Fitting a minibinder to an actinomycete recombinase

The chemical problem at this site was to cover a largely helical surface on which hydrocarbon side chains sit among histidines, glutamines and charged residues. Burying hydrocarbon is generally favorable, but a polar group stripped of its water needs a new partner. The target was a resolvase/invertase-type recombinase catalytic domain-containing protein from Actinomycetes, possibly just one domain of it, and the binder was a helical miniprotein of 72 residues. All structures and effects on binding here were computed predictions, not measurements.

Target sequence: MKPLIYGYMRVASDAPDDELDDIEQQMRRFAEVEGFCYATTFYECQNGSQAAFNELAEELQRTESHHVVVPSMSHISAHPILLAHMVQRLELDAAAQVVELCDVR

Starting binder: LRRLRRRYRELREVIENQTEEDLELVMKTFEPERFAGMSPEEREEATERLRRSFERRHARLGAEIERLEAAQ

Predicted complex (target, then binder):
């Protein structure tokens, strides 16, 4: 009934657990308010890995899901060309809309 | 509409400022094994395809913005 939404966030190896829990709770609260079923959070290591992003993209295609929430676009990438490519993959290949928590009002 | 205008502007900046090295970085990051096996000619062709795909997305965003503005 409710559409699925996936969370994606990039985490520093030394980030405090309560900070990570707070961000995830914000994404879960967004899902509740906007009428989504929150599926799960994909956590990406800060060390340049894209493994969780690739898994997210595959999961969206496999489940035919169309919604991703991030804390901000910098969690996808701080590098402009990589960000453009990654957003393009989600929007064009998986038909997914990416929403930032800072854009929600 | 505001999100689309922001994305349109950001993609335009990427297209205008990207270098060959930036385009190769995308391939190295997401297709490293394939990139390592490419000849210089194959790399040039792949970077041109990537440049064209960004241009197509930029054009598609522009058309979507225009459509939504006309509907107001």
């Amino acid at each position: 009934m409710k559409p699925l939404i996936y969370g994606y966030m990039r985490v520093a190896s030394d980030a405090p657990d309560d900070e990570l829990d707070d961000i995830e709770q914000q994404m879960r609260r967004f899902a509740e308010v906007e009428g989504f079923c929150y599926a799960t959070t994909f956590y990406e290591c800060q060390n340049g890995s894209q493994a969780a992003f690739n898994e997210l993209a595959e999961e969206l295609q496999r489940t035919e899901s169309h919604h991703v929430v991030v804390p901000s676009m910098s969690h996808i990438s701080a590098h402009p060309i990589l960000l453009a490519h990654m957003v393009q993959r989600l929007e064009l290949d998986a038909a997914a809309q990416v929403v930032e928590l800072c854009d929600v009002r | 509409l505001r999100r689309l205008r922001r994305r349109y502007r950001e993609l335009r900046e990427v297209i205008e400022n990207q270098t060959e090295e930036d385009l190769e970085l995308v391939m190295k990051t997401f297709e490293p094994e394939r990139f390592a096996g490419m000849s210089p000619e194959e790399r040039e062709e792949a970077t041109e395809r990537l440049r064209r795909s960004f241009e197509r997305r930029h054009a598609r965003l522009g058309a979507e913005i225009e459509r939504l503005e006309a509907a107001q």

In the starting model, binder helices 1, 2 and 4 converged on the target helix bearing Ile81, Ala84 and His85, while binder arginines reached the target's Glu91, Glu100 and Asp103. Each step mutated the incumbent, meaning the best design up to that point.

The first step was p.Val26Leu+p.Phe54Tyr, and predicted binding was severely impaired. Binder Val26, on helix 2, had lain against target Ile81, Leu82 and His85, and binder Phe54, on helix 4, against target Ile81, Ala84 and His85. The variant could not be placed reliably. Both side chains grew, which suggested crowding, though neither could be blamed separately.

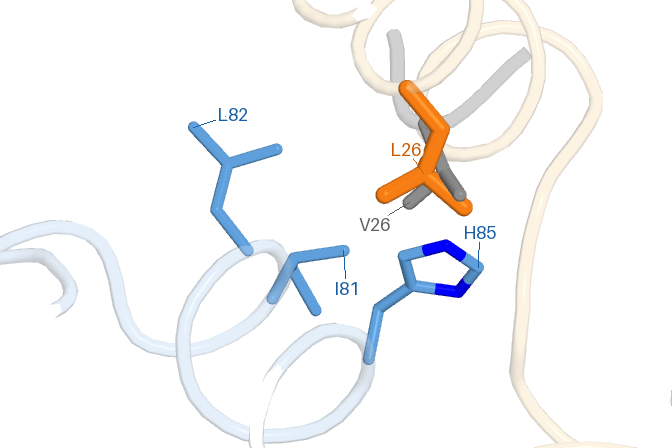
The p.Val26Leu site, with the old side chain in gray, the new one in orange, and target Ile81, Leu82 and His85 in blue. These views use one predicted model apiece and draw its polar contacts as dashes; a bond that most other predictions lack is treated as absent in the text.

With p.Arg6Val installed, the design was predicted to be an inferior binder. Arg6, on binder helix 1, had formed salt bridges with target Glu100 and Asp103, and with valine no trustworthy binding mode emerged. A short, uncharged side chain presumably had nothing to offer those carboxylates.

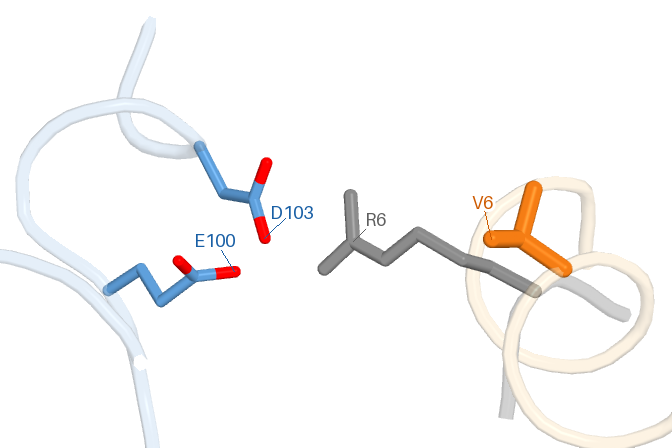
The p.Arg6Val variant laid onto the earlier design's pose, beside target Glu100 and Asp103.

In terms of modelled binding, p.Asp22Glu left the binder about on par with the incumbent. Either acid at this helix 2 position rested against target Ile81, although binder Leu25 lost touch with target Leu82. The extra methylene apparently added little, and it was not kept.

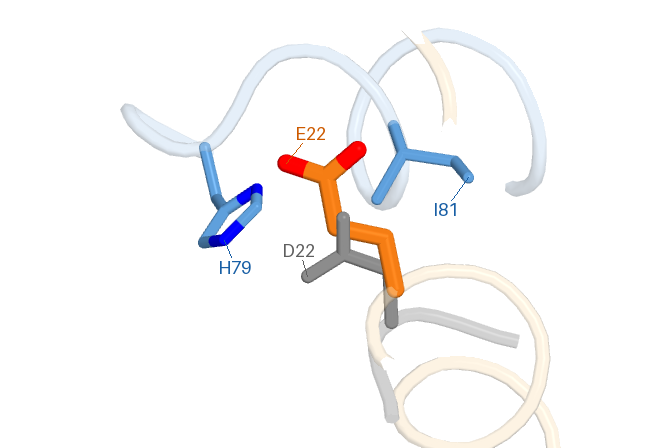
The p.Asp22Glu site with target His79 and Ile81.

The effect of p.Phe54Tyr alone on predicted binding was detrimental. The phenyl ring had sat against target Ile81, Ala84 and His85, whereas the tyrosine variant's placement was uncertain. Perhaps the hydroxyl found neither room nor a partner. The loss was smaller than in the first step, implying that p.Val26Leu had added harm there.

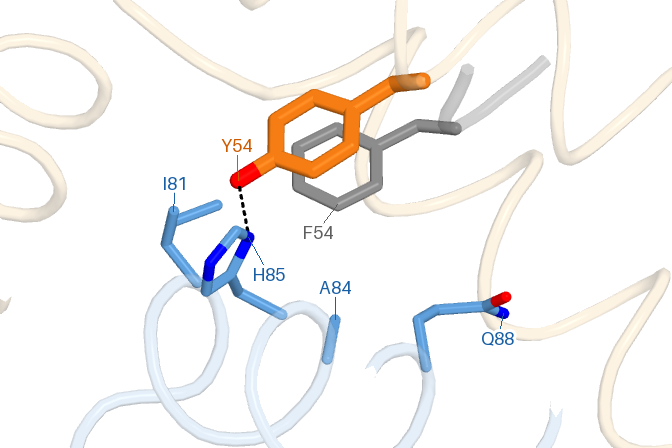
The p.Phe54Tyr site with target Ile81, Ala84, His85 and Gln88.

For p.Gln18Ile, the computed verdict was essentially no effect. The glutamine, in a binder loop, had only grazed target Ile81, and isoleucine made proper contact. However, binder Arg7, Leu25 and Val26 let go of target Glu91, Leu82 and Ile81, respectively. Gain and losses may have cancelled, and the starting design remained the incumbent.

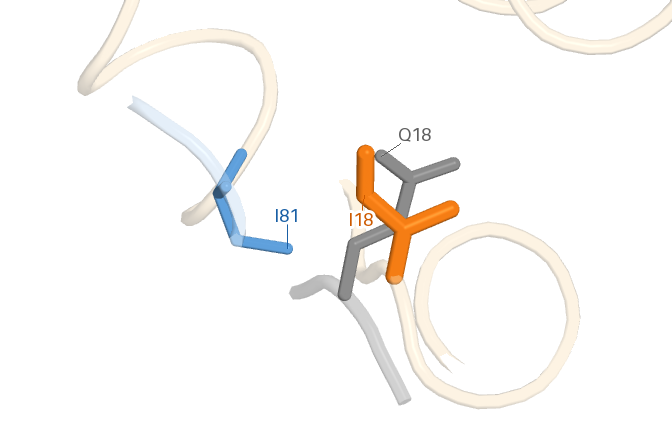
The p.Gln18Ile site with target Ile81.

Under p.Arg6His+p.Leu25Thr, predicted binding was worse. Binder Arg6 had paired with target Glu100 and Asp103, and binder Leu25, on helix 2, had covered target His79 and Leu82. The variant gave no dependable complex to inspect. Histidine is shorter than arginine and mostly neutral, and threonine is less hydrophobic than leucine, so either could have contributed.

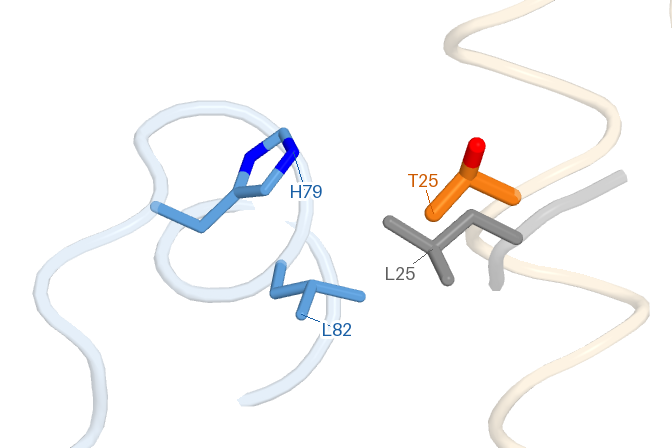
The p.Leu25Thr site with target His79 and Leu82.

Next came p.Glu10Met, and predicted binding was improved. The glutamate on binder helix 1 had made no lasting contact, but methionine reached target Leu83. Binder Arg7 also settled against target Val87, while binder Thr29 left target Gln50. A flexible nonpolar chain probably suited this hydrophobic patch better than a carboxylate did. This variant became the incumbent.

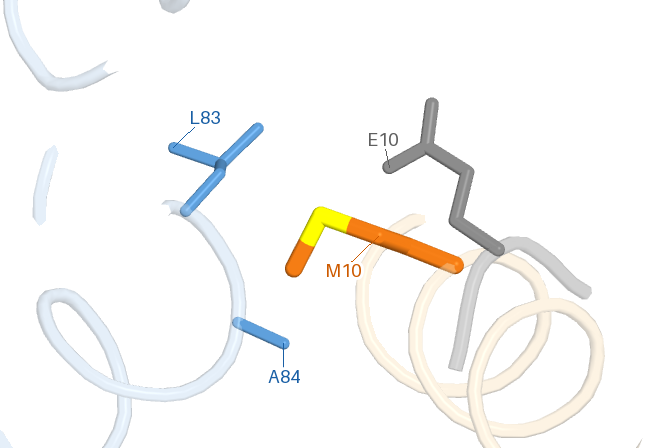
The p.Glu10Met site with target Leu83 and Ala84.

With p.Arg7Leu+p.Arg57Asn installed, the design was predicted to be a superior binder. Both arginines had formed salt bridges with target Glu91. Leu7, on binder helix 1, now lay across target Val87, Gln88 and Leu92, and Asn57, on binder helix 4, hydrogen-bonded to that Gln88 and touched Leu92. Binder Arg6 took over target Glu91 and met target Met73, and binder Arg3 met target Gln97, while binder Val14 and Ser53 gave up contacts. Better coverage of target Leu92 may explain the gain, but the credit belonged to the pair, and both were carried forward.

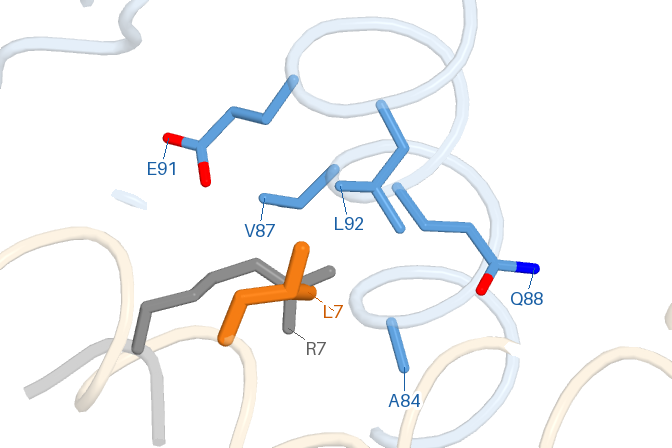
The p.Arg7Leu site with target Ala84, Val87, Gln88, Glu91 and Leu92.

As for binding the target, p.Phe54His was computed to be roughly level with the incumbent. The binder's phenylalanine had touched target Ile81, His85 and Gln88; histidine retained only Ile81, while binder Leu11 picked up target Gln88. A smaller aromatic ring seemed tolerable where the larger tyrosine had not been, albeit in a different background. Phenylalanine stayed.

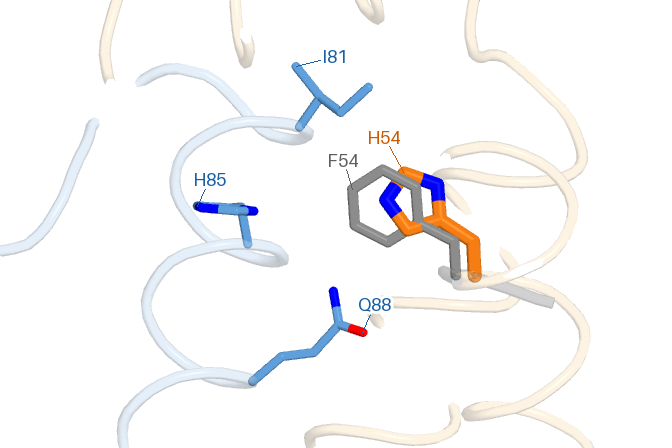
The p.Phe54His site with target Ile81, His85 and Gln88.

The predicted effect of p.Phe30Ile+p.Phe54Val on binding was detrimental. Phe30, on binder helix 2, had covered target Gln50, His85 and Met86; isoleucine instead met target Arg89 and made a backbone hydrogen bond with target Asn54. Binder Val54 scarcely reached target His85 and Gln88, and binder Val26 lost target Ile81. New contacts from binder Leu11 and Gln18 apparently could not replace the broad faces of the rings.

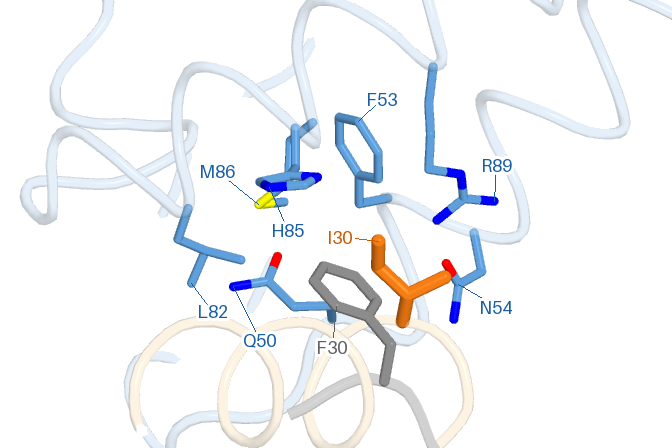
The p.Phe30Ile site with target residues including Gln50, Asn54, His85, Met86 and Arg89.

For p.Leu25Ile+p.Val26Met, the computed verdict was strongly unfavorable. Binder Leu25 had leaned on target Leu82, whereas isoleucine merely brushed target His79. Binder Met26 kept valine's target partners, Ile81, Leu82 and His85. Such modest changes did not fully explain the loss, although, as in the first step, a larger residue at position 26 may have fitted poorly.

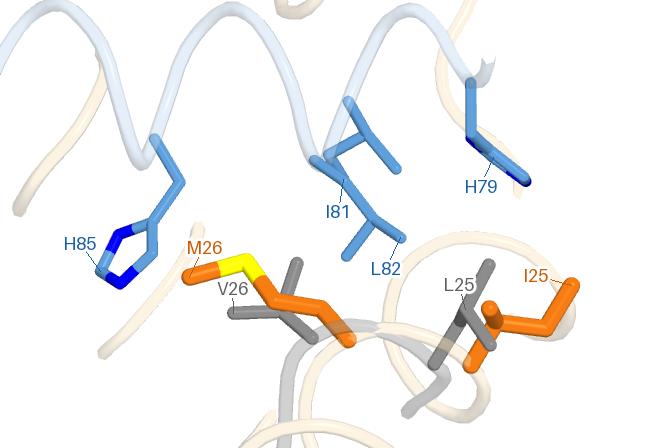
The p.Leu25Ile+p.Val26Met sites with target His79, Ile81, Leu82 and His85.

Under p.Leu11Met, binding was predicted to be far worse. Leu11, on binder helix 1, had only skimmed target Ala84 and Gln88, and methionine pressed more fully against that glutamine. The contacts did not account for the result. Leucine might matter for the binder's own helix packing, but that was conjecture.

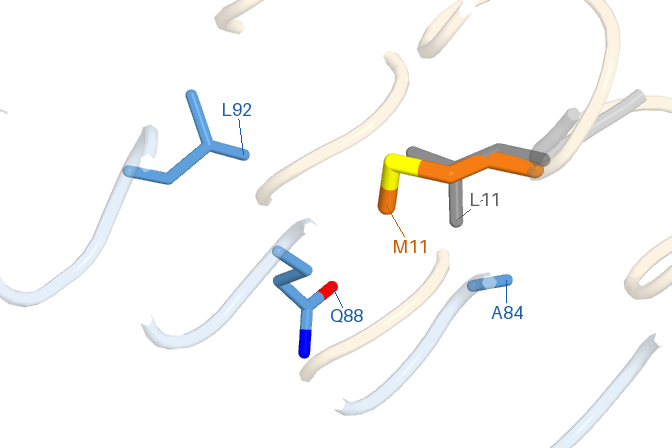
The p.Leu11Met site with target Ala84, Gln88 and Leu92.

In the p.Met10Ala variant, modelled binding was greatly impaired. Binder Met10 had by now spanned target Leu83, Ala84 and Val87, and alanine held on to none of them. Binder Arg6 also lost target Met73, Glu91 and the Val98 backbone, and gains by binder Phe30 and Arg60 did not compensate. Taken with the original glutamate, this suggested that position 10 needed both reach and nonpolar character.

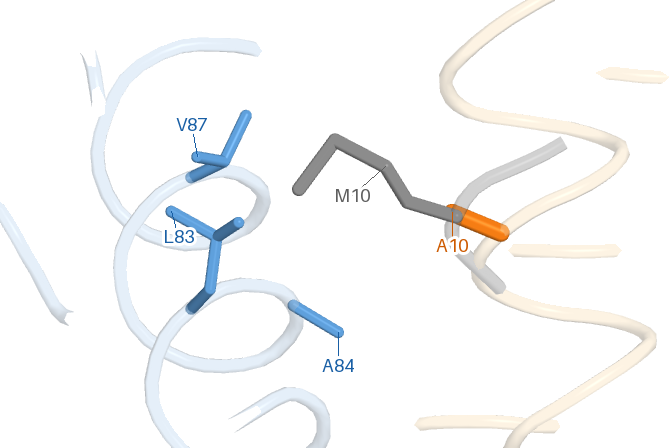
The p.Met10Ala site with target Leu83, Ala84 and Val87.

With p.Arg6Asn+p.Leu61Ala installed, the design was expected to be an inferior binder. Binder Arg6 had engaged target Met73, Glu91, Asp103 and the Val98 backbone, while asparagine found no stable partner. On binder helix 4, Ala61 hardly reached target Leu92, which leucine had covered. Binder Phe30, Asn57 and Arg60 gained contacts, and binder Arg3 stopped lying against target Gln97. Either truncation could have been responsible.

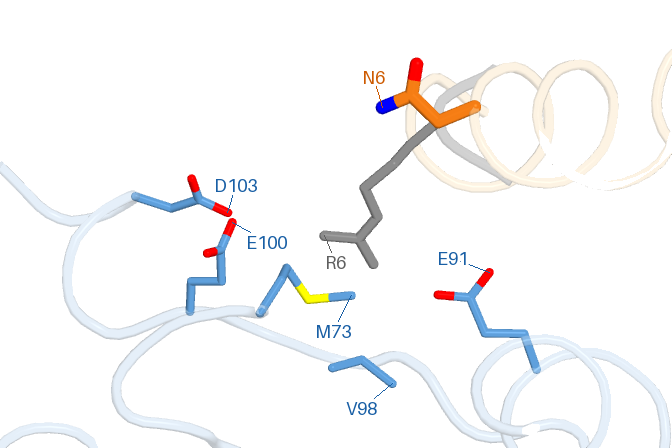
The p.Arg6Asn site with target Met73, Glu91, Val98, Glu100 and Asp103.

In terms of predicted binding, p.Arg3Tyr made the binder superior to the incumbent. Arg3, on binder helix 1, had lain along target Gln97 and hydrogen-bonded to it and to the target's Val98 backbone. Tyrosine kept only the packing against Gln97, so the contacts offered no clear explanation. Possibly a stiffer side chain cost less to immobilize. The mutation was carried forward.

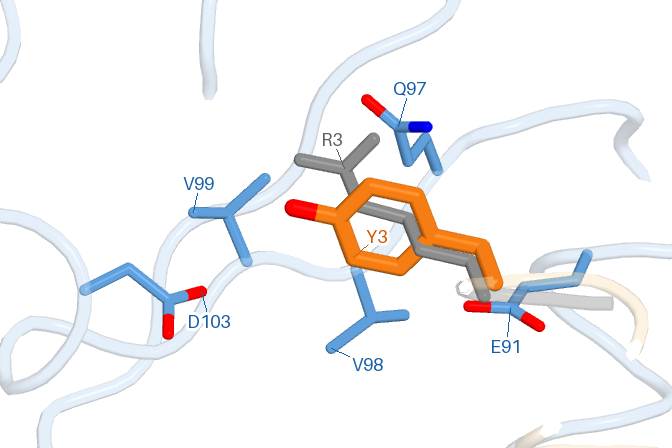
The p.Arg3Tyr site with target Glu91, Gln97, Val98, Val99 and Asp103.

The effect of p.Leu11Phe on computed binding was severely detrimental. The ring lay against target Ala84 and Gln88, which leucine had only grazed. Binder Tyr3 gained hydrogen bonds to target Glu91 and the Val98 backbone, while binder Arg6 lost those same partners and target Met73. Since methionine had also made closer contact and fared badly, position 11 perhaps could not press further into the target without unsettling helix 1.

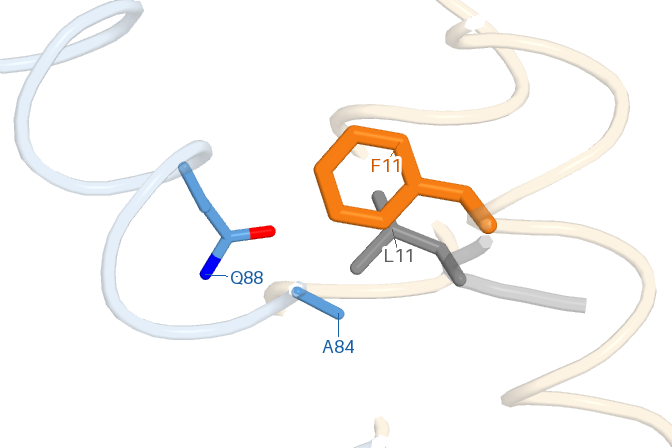
The p.Leu11Phe site with target Ala84 and Gln88.

The best design overall carried p.Arg3Tyr+p.Arg7Leu+p.Glu10Met+p.Arg57Asn. It was predicted to bind far better than the starting design, and its interface was modelled with confidence.

Final binder: LRYLRRLYRMLREVIENQTEEDLELVMKTFEPERFAGMSPEEREEATERLRRSFERNHARLGAEIERLEAAQ

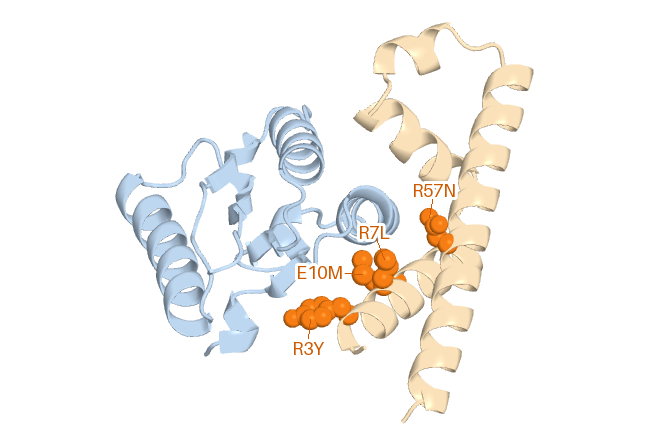
The whole final complex, with the target in pale blue, the binder in pale orange, and side chains that differ from the start as orange spheres.

What the predictions favored was a nonpolar face laid along the target from Ile81 to Leu92. On binder helix 1, that meant a long hydrophobic residue at position 10 over target Leu83, Ala84 and Val87, and tyrosine at position 3 beside target Gln97. Binder Leu7 and Asn57 were favored as a pair around target Gln88 and Leu92, with binder Leu61 alongside. Position 6 called for arginine, whose length and charge served target Met73, Glu91 and the Val98 backbone together.

Around target Ile81, Leu82 and His85, the predictions favored keeping binder Leu25, a compact Val26 and aromatic rings at positions 30 and 54, with histidine tolerated at 54, although the evidence for 25, 26 and 30 came only from paired mutations. They argued against shortening binder residue 6 or 10, enlarging 26, placing tyrosine at 54, or exchanging Leu11 for methionine or phenylalanine, even where the replacement appeared to touch more of the target.